Target, an acyl-CoA thioesterase domain-containing protein from Frankia: MGTQSAETTDARAGEAPKQRASTQDQVDAVPVPGQCTLSELLAVLDLGGDVPPVPARCLPSTHGGVLGAQLLGQQIVLAERMTPNKITHSLQTVFMRPGDCRQPVWIDVERLAHGRSIDSLALTFRQDSLQICRADVMLRSPEPDFLRLRSTESDFLGPQHASP

Starting design, a 71-residue minibinder: MPLRVSPEPSDNPSVKRYRVTHEGRDRILVIVRLSAGYWLVFLEPDDDGVRQALVVAEGDDVEAILDRLAR

Predicted structure:
């Protein structure tokens, strides 16, 4: 049997195989972001902290940024936690930066208005000094459902809504 | 397009689970109630590597959410 010790590395006859398939290595080295379980989903909705700024974890994402749906869910959960006798009536969010899903977000809460029927909150999501998104949340008292059956458009459409 | 939907058990009253069949493929759809009119809709990834989906949806109830997804 002739042995050629070519540097002997016979050359990698069985090439560390597939190591050269760097695509697979890239996949293995970077977990598939964006794969989450129901437990992880519920956990990021289970917001910590009683006093703003409130810390919140992020779900993994394939693009590395913070998932918009996560942020929207966290806005609703936190707004209702801060306003326990009202429910979310409307939500408007401006997304400013993608963020980094490997870092927590910190949520500042400002109550803009507090009334019998309506509360308004402003929520600011930050990582370090960067704003990720800003949300305006309007919450209203839960009215008996029969009011929806009694009201028609004509009852709601009057000049009084145009007057501040 | 028959999107077939059948309920699956869930012990959490804020979480509804459905088996959804589309084009012969079964997936689990999870709907989490966030509030009276807002829901978190999570489509679990399947074994074939089809990616998950996650959205927040507005709707009066789960039936309204399911009807919208079926369109």
């Amino acid at each position: 049997m002739g042995t050629q010790s070519a540097e002997t590395t016979d050359a990698r006859a069985g090439e560390a195989p597939k190591q050269r398939a760097s695509t697979q290595d890239q996949v293995d080295a970077v977990p598939v972001p964006g794969q989450c379980t129901l437990s992880e989903l519920l956990a990021v909705l289970d917001l910590g902290g009683d006093v703003p700024p409130v810390p919140a974890r992020c779900l993994p994402s394939t693009h590395g940024g913070v998932l918009g749906a996560q942020l929207l869910g966290q806005q609703i959960v936190l707004a209702e936690r801060m306003t326990p006798n009202k429910i979310t009536h409307s939500l408007q969010t401006v997304f400013m930066r993608p963020g980094d899903c490997r870092q927590p977000v910190w949520i500042d809460v400002e109550r803009l208005a507090h009334g019998r029927s309506i509360d308004s909150l402003a929520l600011t999501f930050r990582q370090d000094s960067l704003q990720i998104c800003r949300a305006d949340v309007m919450l209203r008292s839960p009215e008996p459902d029969f009011l929806r059956l009694r009201s028609t458009e004509s009852d709601f459409l009057g000049p009084q809504h145009a007057s501040p | 397009m028959p999107l077939r939907v059948s309920p699956e058990p869930s012990d959490n009253p804020s979480v509804k689970r459905y088996r959804v069949t589309h084009e012969g493929r079964d997936r689990i759809l999870v709907i989490v109630r966030l509030s009276a009119g807002y829901w978190l809709v999570f489509l679990e990834p399947d074994d074939d590597g089809v990616r998950q989906a996650l959205v927040v949806a507005e709707g009066d109830d789960v039936e309204a959410i399911l009807d919208r997804l079926a369109r």

The site was a largely hydrophobic surface formed by the target's helical residues Leu38, Leu41, Leu42, Leu45, Ala69, Leu72, Gly73 and Ile76. It was bordered by a target loop containing Gln35 and Cys36 and a strand containing Ile87 and Thr88. The binder laid one face of its beta sheet across this surface. All structures and binding effects described here were inferred by computation, not observed in experiments.

The first variant changed the binder's leucine 34 to asparagine and leucine 40 to methionine, and predicted binding was far weaker than for the starting design. Leu34, on strand 3, had rested against the target's Leu45, Gly73 and Ile76, while Leu40, on strand 4, met the target's Leu41 and Leu45. The edited binder could not be placed reliably. Burying a polar amide among nonpolar groups was a plausible cause, although the methionine may also have contributed.

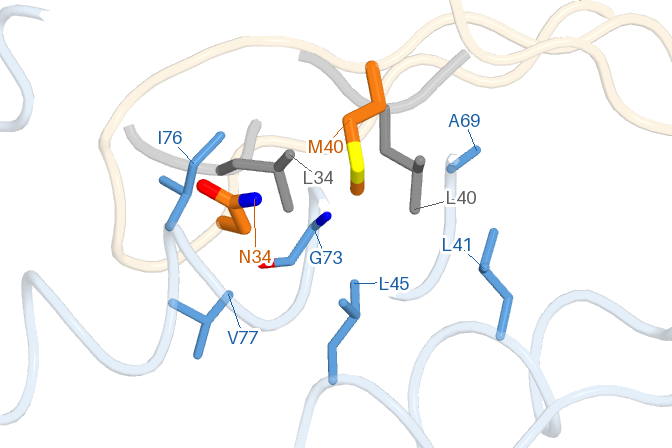
Leucine 34 to asparagine and leucine 40 to methionine, overlaid on the earlier pose, with old side chains gray, new ones orange and target residues, including Leu41, Leu45 and Ile76, blue. These views use one predicted model apiece and draw its polar contacts as dashes; the text follows the consensus of the predictions, so the two can differ.

Changing proline 45 to glutamine was predicted to diminish binding sharply. This loop proline had leaned on the target's Gln35, and without it no dependable binding mode emerged. Proline restricts the backbone, so it may have held the loop in a shape that glutamine could not maintain.

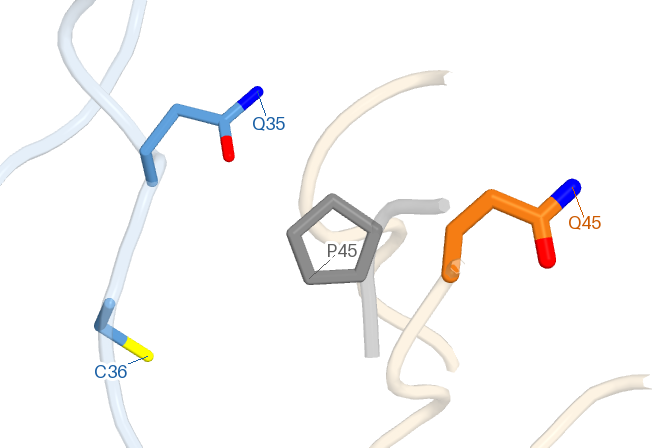
Proline 45 to glutamine, overlaid on the earlier pose beside target Gln35 and Cys36.

With tyrosine 38 to leucine and proline 45 to tyrosine, the modelled interface deteriorated badly. Tyr38, on strand 4, had covered the target's Ile76 and Thr88, and the variant's position on the target was uncertain. Leucine lacks the reach and flat face of an aromatic ring, but losing the proline next to target Gln35 might have been enough by itself.

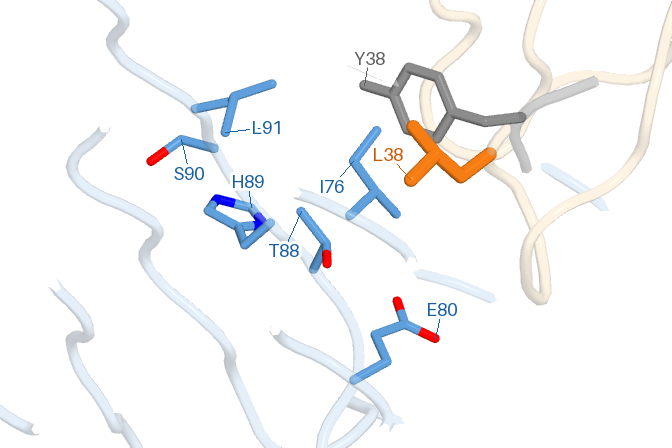
Tyrosine 38 to leucine, with target Ile76, Glu80 and Thr88.

Alanine 36 to asparagine, together with proline 45 to valine, gave much weaker predicted binding. The original loop residues had touched the target's Ile87 and Gln35, respectively, and no trustworthy contacts could be assigned to their replacements. Asparagine may be a poor neighbor for isoleucine. Still, three chemically different substitutes for Pro45 had now accompanied large losses, which suggested a role for its ring.

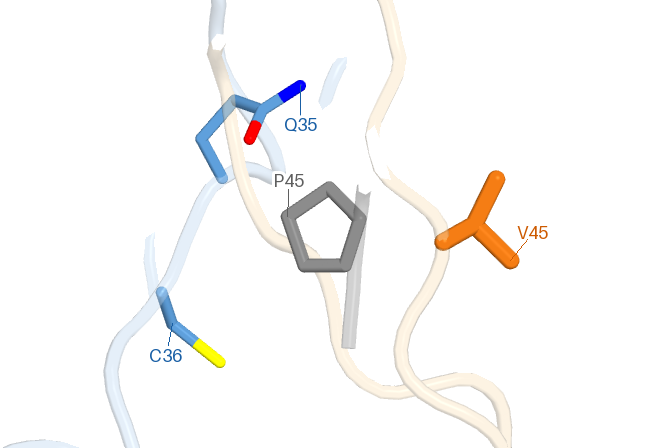
Proline 45 to valine, overlaid on the earlier pose near target Gln35 and Cys36.

Changing valine 32 to isoleucine was predicted to boost binding. From strand 3, valine had reached only the target's Leu42, whereas isoleucine reached Leu41 as well. The binder shifted, and its Val30 lost its packing against target Leu38. Isoleucine keeps the beta branching that suits a strand and adds one carbon, which probably filled space between the leucines. This variant became the best design so far and the base for further edits.

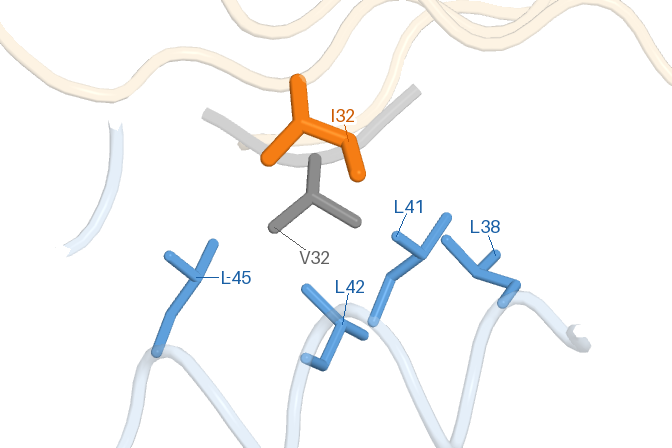
Valine 32 to isoleucine among target Leu38, Leu41, Leu42 and Leu45.

Isoleucine 31 to leucine left predicted binding about the same. Neither side chain made a lasting contact with the target, although the binder moved. Neighbors in a strand point in opposite directions, so position 31 probably faced away from the surface that Ile32 engaged. The edit was not kept.

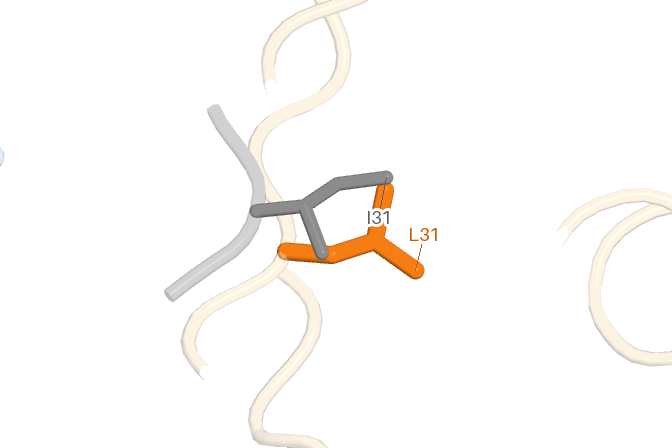
Isoleucine 31 to leucine, with no target residue close enough to draw.

When leucine 34 was changed to phenylalanine, the modelled interface deteriorated severely. The fit against the target's Leu45, Gly73 and Ile76 gave way to an unreliable placement. Phenylalanine is also hydrophobic, so the likely problem was shape: a rigid ring may not fit where leucine lay close against the helix at Gly73.

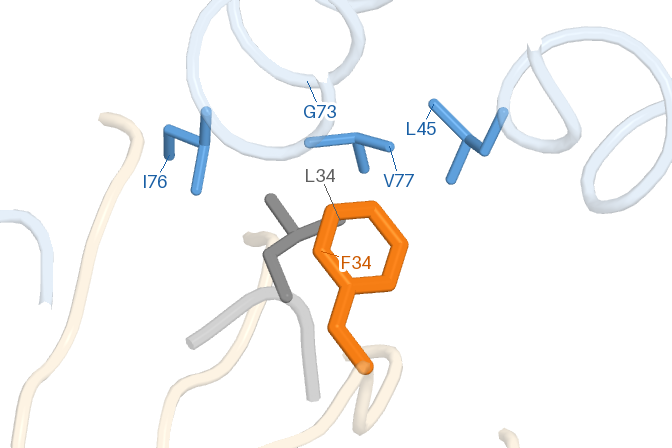
Leucine 34 to phenylalanine, with target Leu45, Gly73, Ile76 and Val77.

The next variant combined tyrosine 38 to tryptophan with phenylalanine 42 to tyrosine, and predicted binding was stronger. Both positions lay on strand 4. Trp38 retained the contacts with target Ile76 and Thr88 and added a hydrogen bond to the Thr88 backbone. Tyr42 retained those with target Cys36 and Leu41, also reached Thr37 and Leu38, and hydrogen-bonded to the Cys36 backbone. As the binder settled differently, its Ser35 gained a hydrogen bond to target Glu80.

Each edit preserved an aromatic face while offering a donor to the target's backbone, which plausibly explained the gain, though their separate shares were unknown. Both were carried forward.

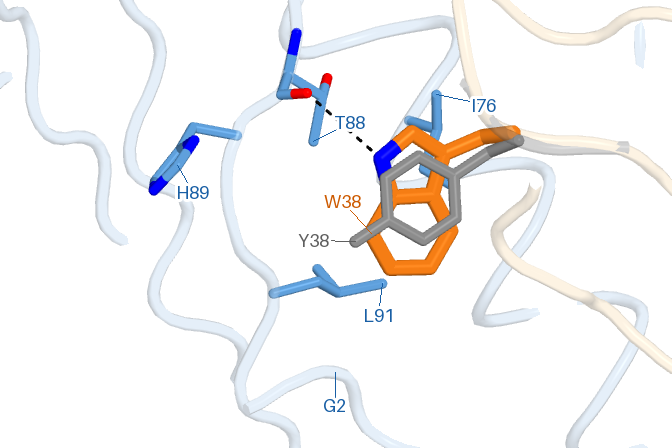
Tyrosine 38 to tryptophan near target Ile76, Thr88 and His89, with the old binder overlaid on the new pose.

Serine 35 to tyrosine was predicted to diminish binding greatly. The serine, on strand 3, had supplied the hydrogen bond to target Glu80, and the variant found no convincing position. Tyrosine also has a hydroxyl, but carries it much farther out, so it probably overshot the partner or crowded the interface.

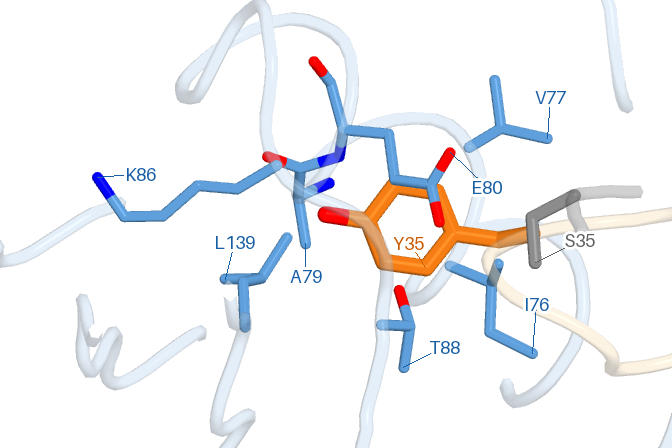
Serine 35 to tyrosine, overlaid on the earlier pose near target Ile76, Val77 and Glu80.

Pairing isoleucine 32 to threonine with valine 56 to alanine made predicted binding far weaker. Ile32 had sat against the target's Leu41 and Leu42, and Val56, on strand 5, against its Ala69 and Leu72. The new complex was too uncertain to interpret. Both edits removed nonpolar surface, and threonine also brought a hydroxyl to a leucine patch, so either could have been responsible.

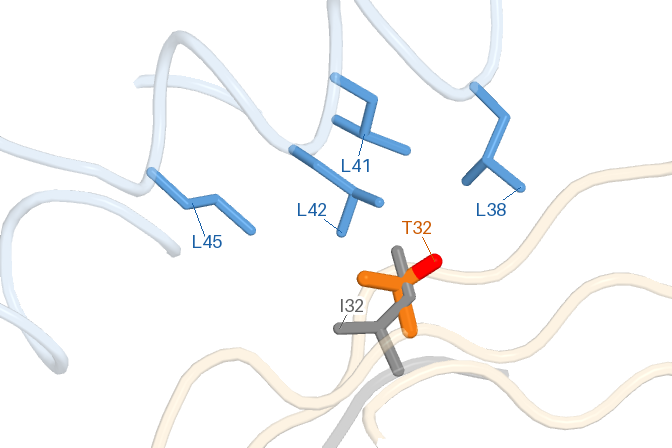
Isoleucine 32 to threonine, overlaid on the earlier pose among target Leu38, Leu41, Leu42 and Leu45.

Arginine 51 to asparagine made no appreciable difference to predicted binding. The binder shifted, but neither residue at this loop position held a steady contact with the target, which may be why losing the charge mattered little. Arginine stayed.

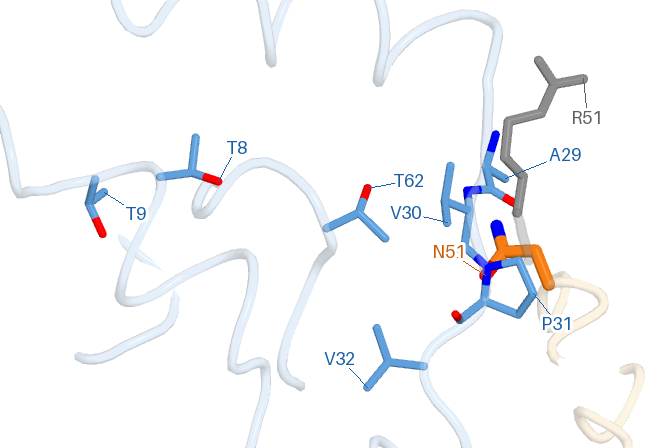
Arginine 51 to asparagine, with target Val30, Pro31 and Val32.

After tryptophan 38 to arginine and glutamine 52 to proline, the modelled interface deteriorated drastically. Trp38 had engaged target Ile76 and Thr88, while the loop residue Gln52 had lain against target Gln35 and hydrogen-bonded to the Cys36 backbone. No reliable arrangement replaced these contacts. Arginine put a charge where a broad ring had been, and proline removed an amide while constraining the loop. Either change could have been costly.

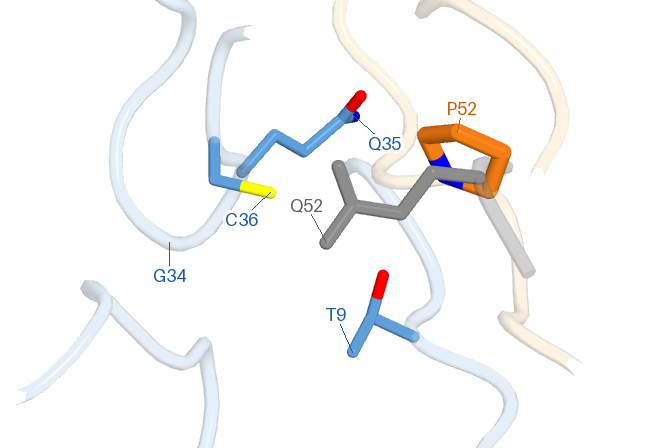
Glutamine 52 to proline, overlaid on the earlier pose beside target Gly34, Gln35 and Cys36.

Proline 13 to leucine with glutamine 52 to asparagine gave weaker predicted binding. Loop position 13 had no steady target contact before or after. In the shifted complex, Asn52 hydrogen-bonded to the backbone of target Gly34, but lacked glutamine's contacts with Gln35 and Cys36. The shorter side chain may have been less able to pack and hydrogen-bond at once, although an indirect effect of losing Pro13 could not be excluded.

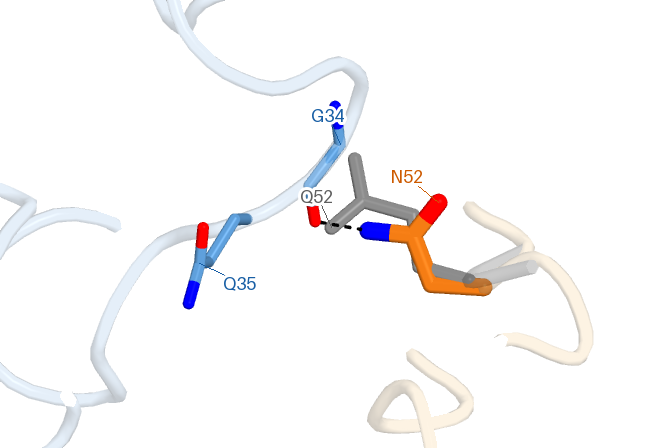
Glutamine 52 to asparagine near target Gly34 and Gln35, with the old binder overlaid on the new pose.

Aspartate 47 to glutamate and leucine 54 to alanine were together predicted to diminish binding steeply. Asp47 lay in a loop with no consistent target partner, whereas Leu54, on strand 5, had bridged the target's Leu41 and Ala69. The variant had no well-defined placement. Lost hydrophobic bulk at position 54 seemed the likelier cause, but it was not tested alone.

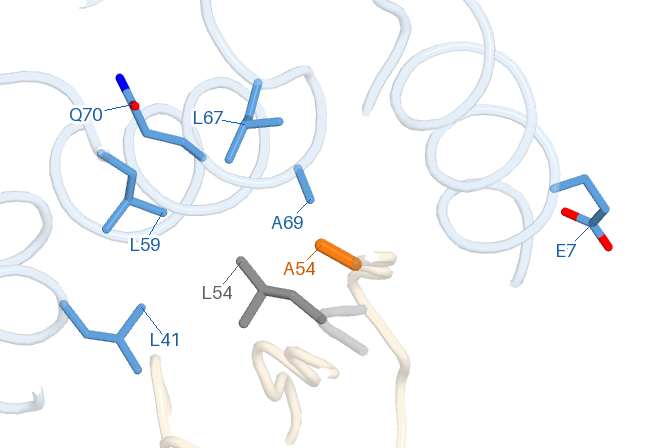
Leucine 54 to alanine, with target Leu41, Leu59, Leu67 and Ala69.

With tyrosine 42 to glutamine and leucine 54 to tyrosine, predicted binding was much weaker. Both original residues had touched target Leu41, and Tyr42 had also bonded to the target's Cys36 backbone. Where the variant would sit was unclear. Glutamine can hydrogen-bond but offers no aromatic surface, and tyrosine may have been too bulky for the space that Leu54 occupied.

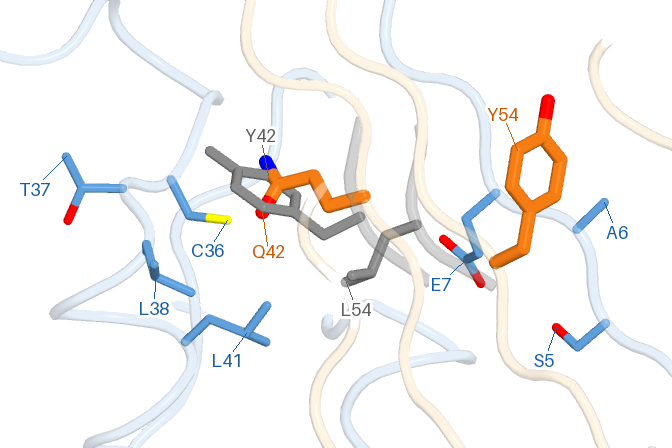
Leucine 54 to tyrosine and tyrosine 42 to glutamine, overlaid on the earlier pose near target Cys36, Leu38 and Leu41.

Leucine 34 to lysine caused the modelled interface to deteriorate greatly. No credible docking remained to replace leucine's contacts with target Leu45, Gly73 and Ile76, probably because a charge is costly to bury there. Taken with the phenylalanine variant and, less directly, the asparagine one, this suggested a position sensitive to both shape and polarity.

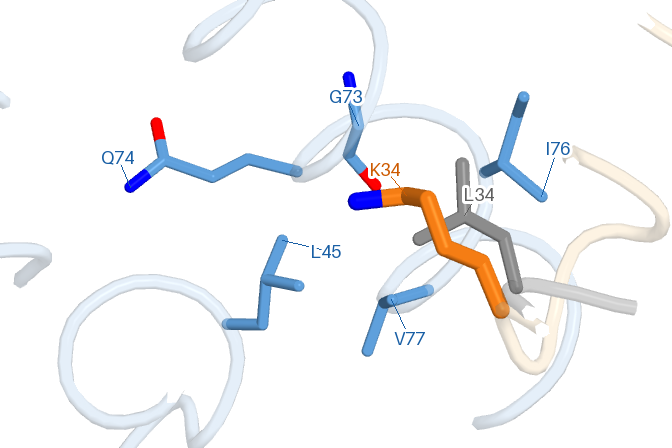
Leucine 34 to lysine, overlaid on the earlier pose near target Leu45, Gly73 and Ile76.

Valine 5 to isoleucine was combined with isoleucine 31 to leucine, and the modelled interface improved. Neither position, on strands 1 and 3, had a steady target contact before or after, but the binder repositioned. Its Leu40 exchanged target Leu41 for Leu45 and Ala69, and its Arg51 came to rest on target Val32. Meanwhile, binder Val15 left target Leu42, and binder Gln52 lost its hydrogen bond to the target's Cys36 backbone.

These mixed changes did not clearly explain the gain, though repacking within the binder was one possibility. Leu31 alone had been neutral in an earlier background, which was not enough to credit Ile5. Both edits entered the best design so far.

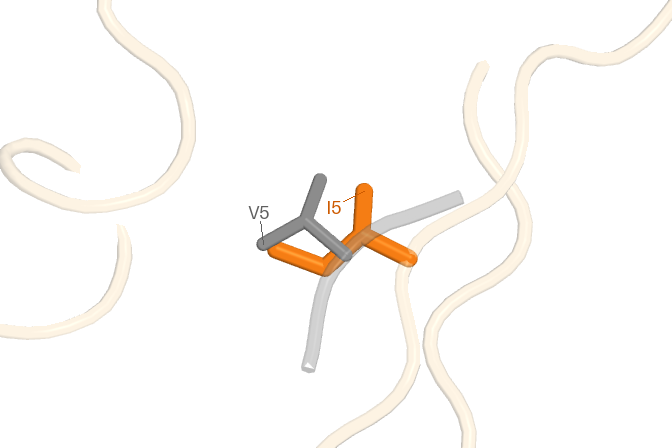
Valine 5 to isoleucine, with no target residue near enough to show.

Aspartate 67 to glutamate left predicted binding essentially unchanged. This position on the binder's helix made no persistent target contact in either form, and the edit preserved its charge. It was not carried forward.

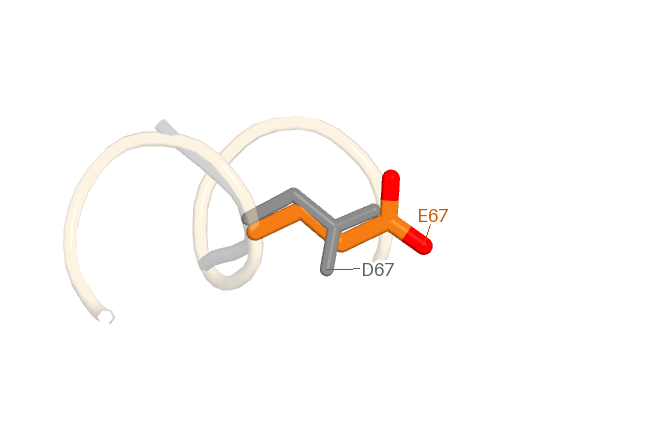
Aspartate 67 to glutamate, with no target residue within drawing range.

Changing valine 30 to alanine made predicted binding weaker. Valine, on strand 3, had only grazed target Leu38, yet the smaller alanine sat against it after the binder shifted. Binder Leu40 and Tyr42 gained contacts with target Leu41 and Leu38, respectively, while binder Val15 lost touch with Leu38. These contacts did not account for the loss; alanine may have supported the sheet less well. Valine was retained.

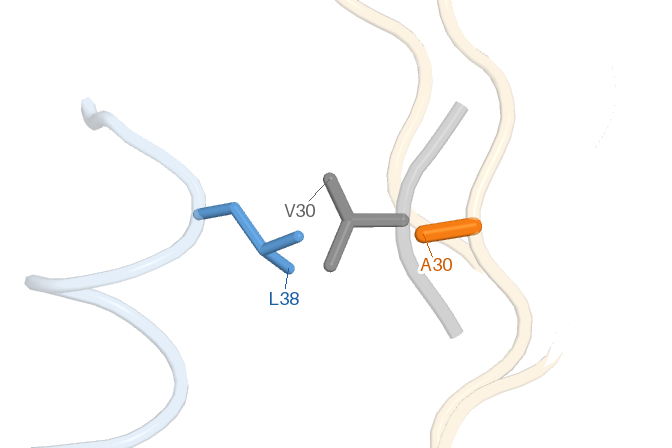
Valine 30 to alanine beside target Leu38.

The best design overall carried valine 5 to isoleucine, isoleucine 31 to leucine, valine 32 to isoleucine, tyrosine 38 to tryptophan and phenylalanine 42 to tyrosine. Its predicted binding was far stronger than that of the starting design, and its interface was modelled with confidence.

Final sequence: MPLRISPEPSDNPSVKRYRVTHEGRDRILVLIRLSAGWWLVYLEPDDDGVRQALVVAEGDDVEAILDRLAR

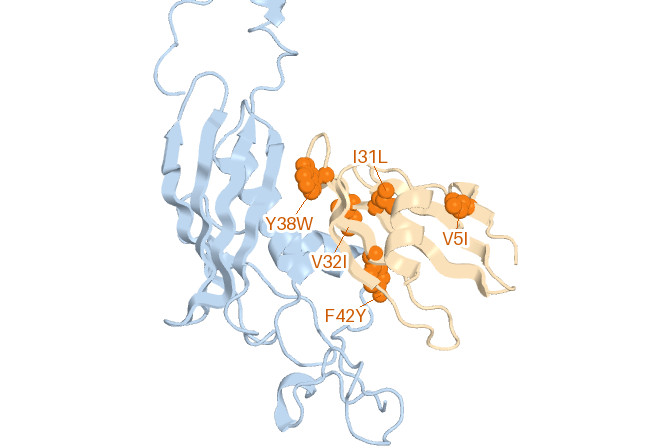
The whole final complex, with the target pale blue, the binder pale orange and side chains that differ from the start as orange spheres.

For this target, the predictions favored a sheet with closely fitted aliphatic side chains at its center. Binder Ile32 covered target Leu38, Leu41 and Leu42, and binder Leu34 fitted against target Leu45, Gly73 and Ile76. The binder's Leu40, Leu54 and Val56 gathered around target Ala69. On either side, the favored design had aromatic residues that could also hydrogen-bond to the target's backbone: Trp38 at target Thr88 and Tyr42 at target Cys36. At the rim it kept a small Ser35 for target Glu80, Ala36 against target Ile87, and Gln52, which ended up packing against target Pro33 and Gly34 and bonding to their backbone.

The predictions most clearly disfavored a ring or a charge at binder position 34, a bulky residue at 35, replacing Pro45 and trimming Val30. Paired edits also argued, less directly, against polarity at 32, shrinking 54 or 56, enlarging 54, replacing Gln52 and giving up the aromatic rings at 38 and 42. The edits they favored were all conservative, preserving a side chain's character while adjusting its shape, reach or hydrogen bonding.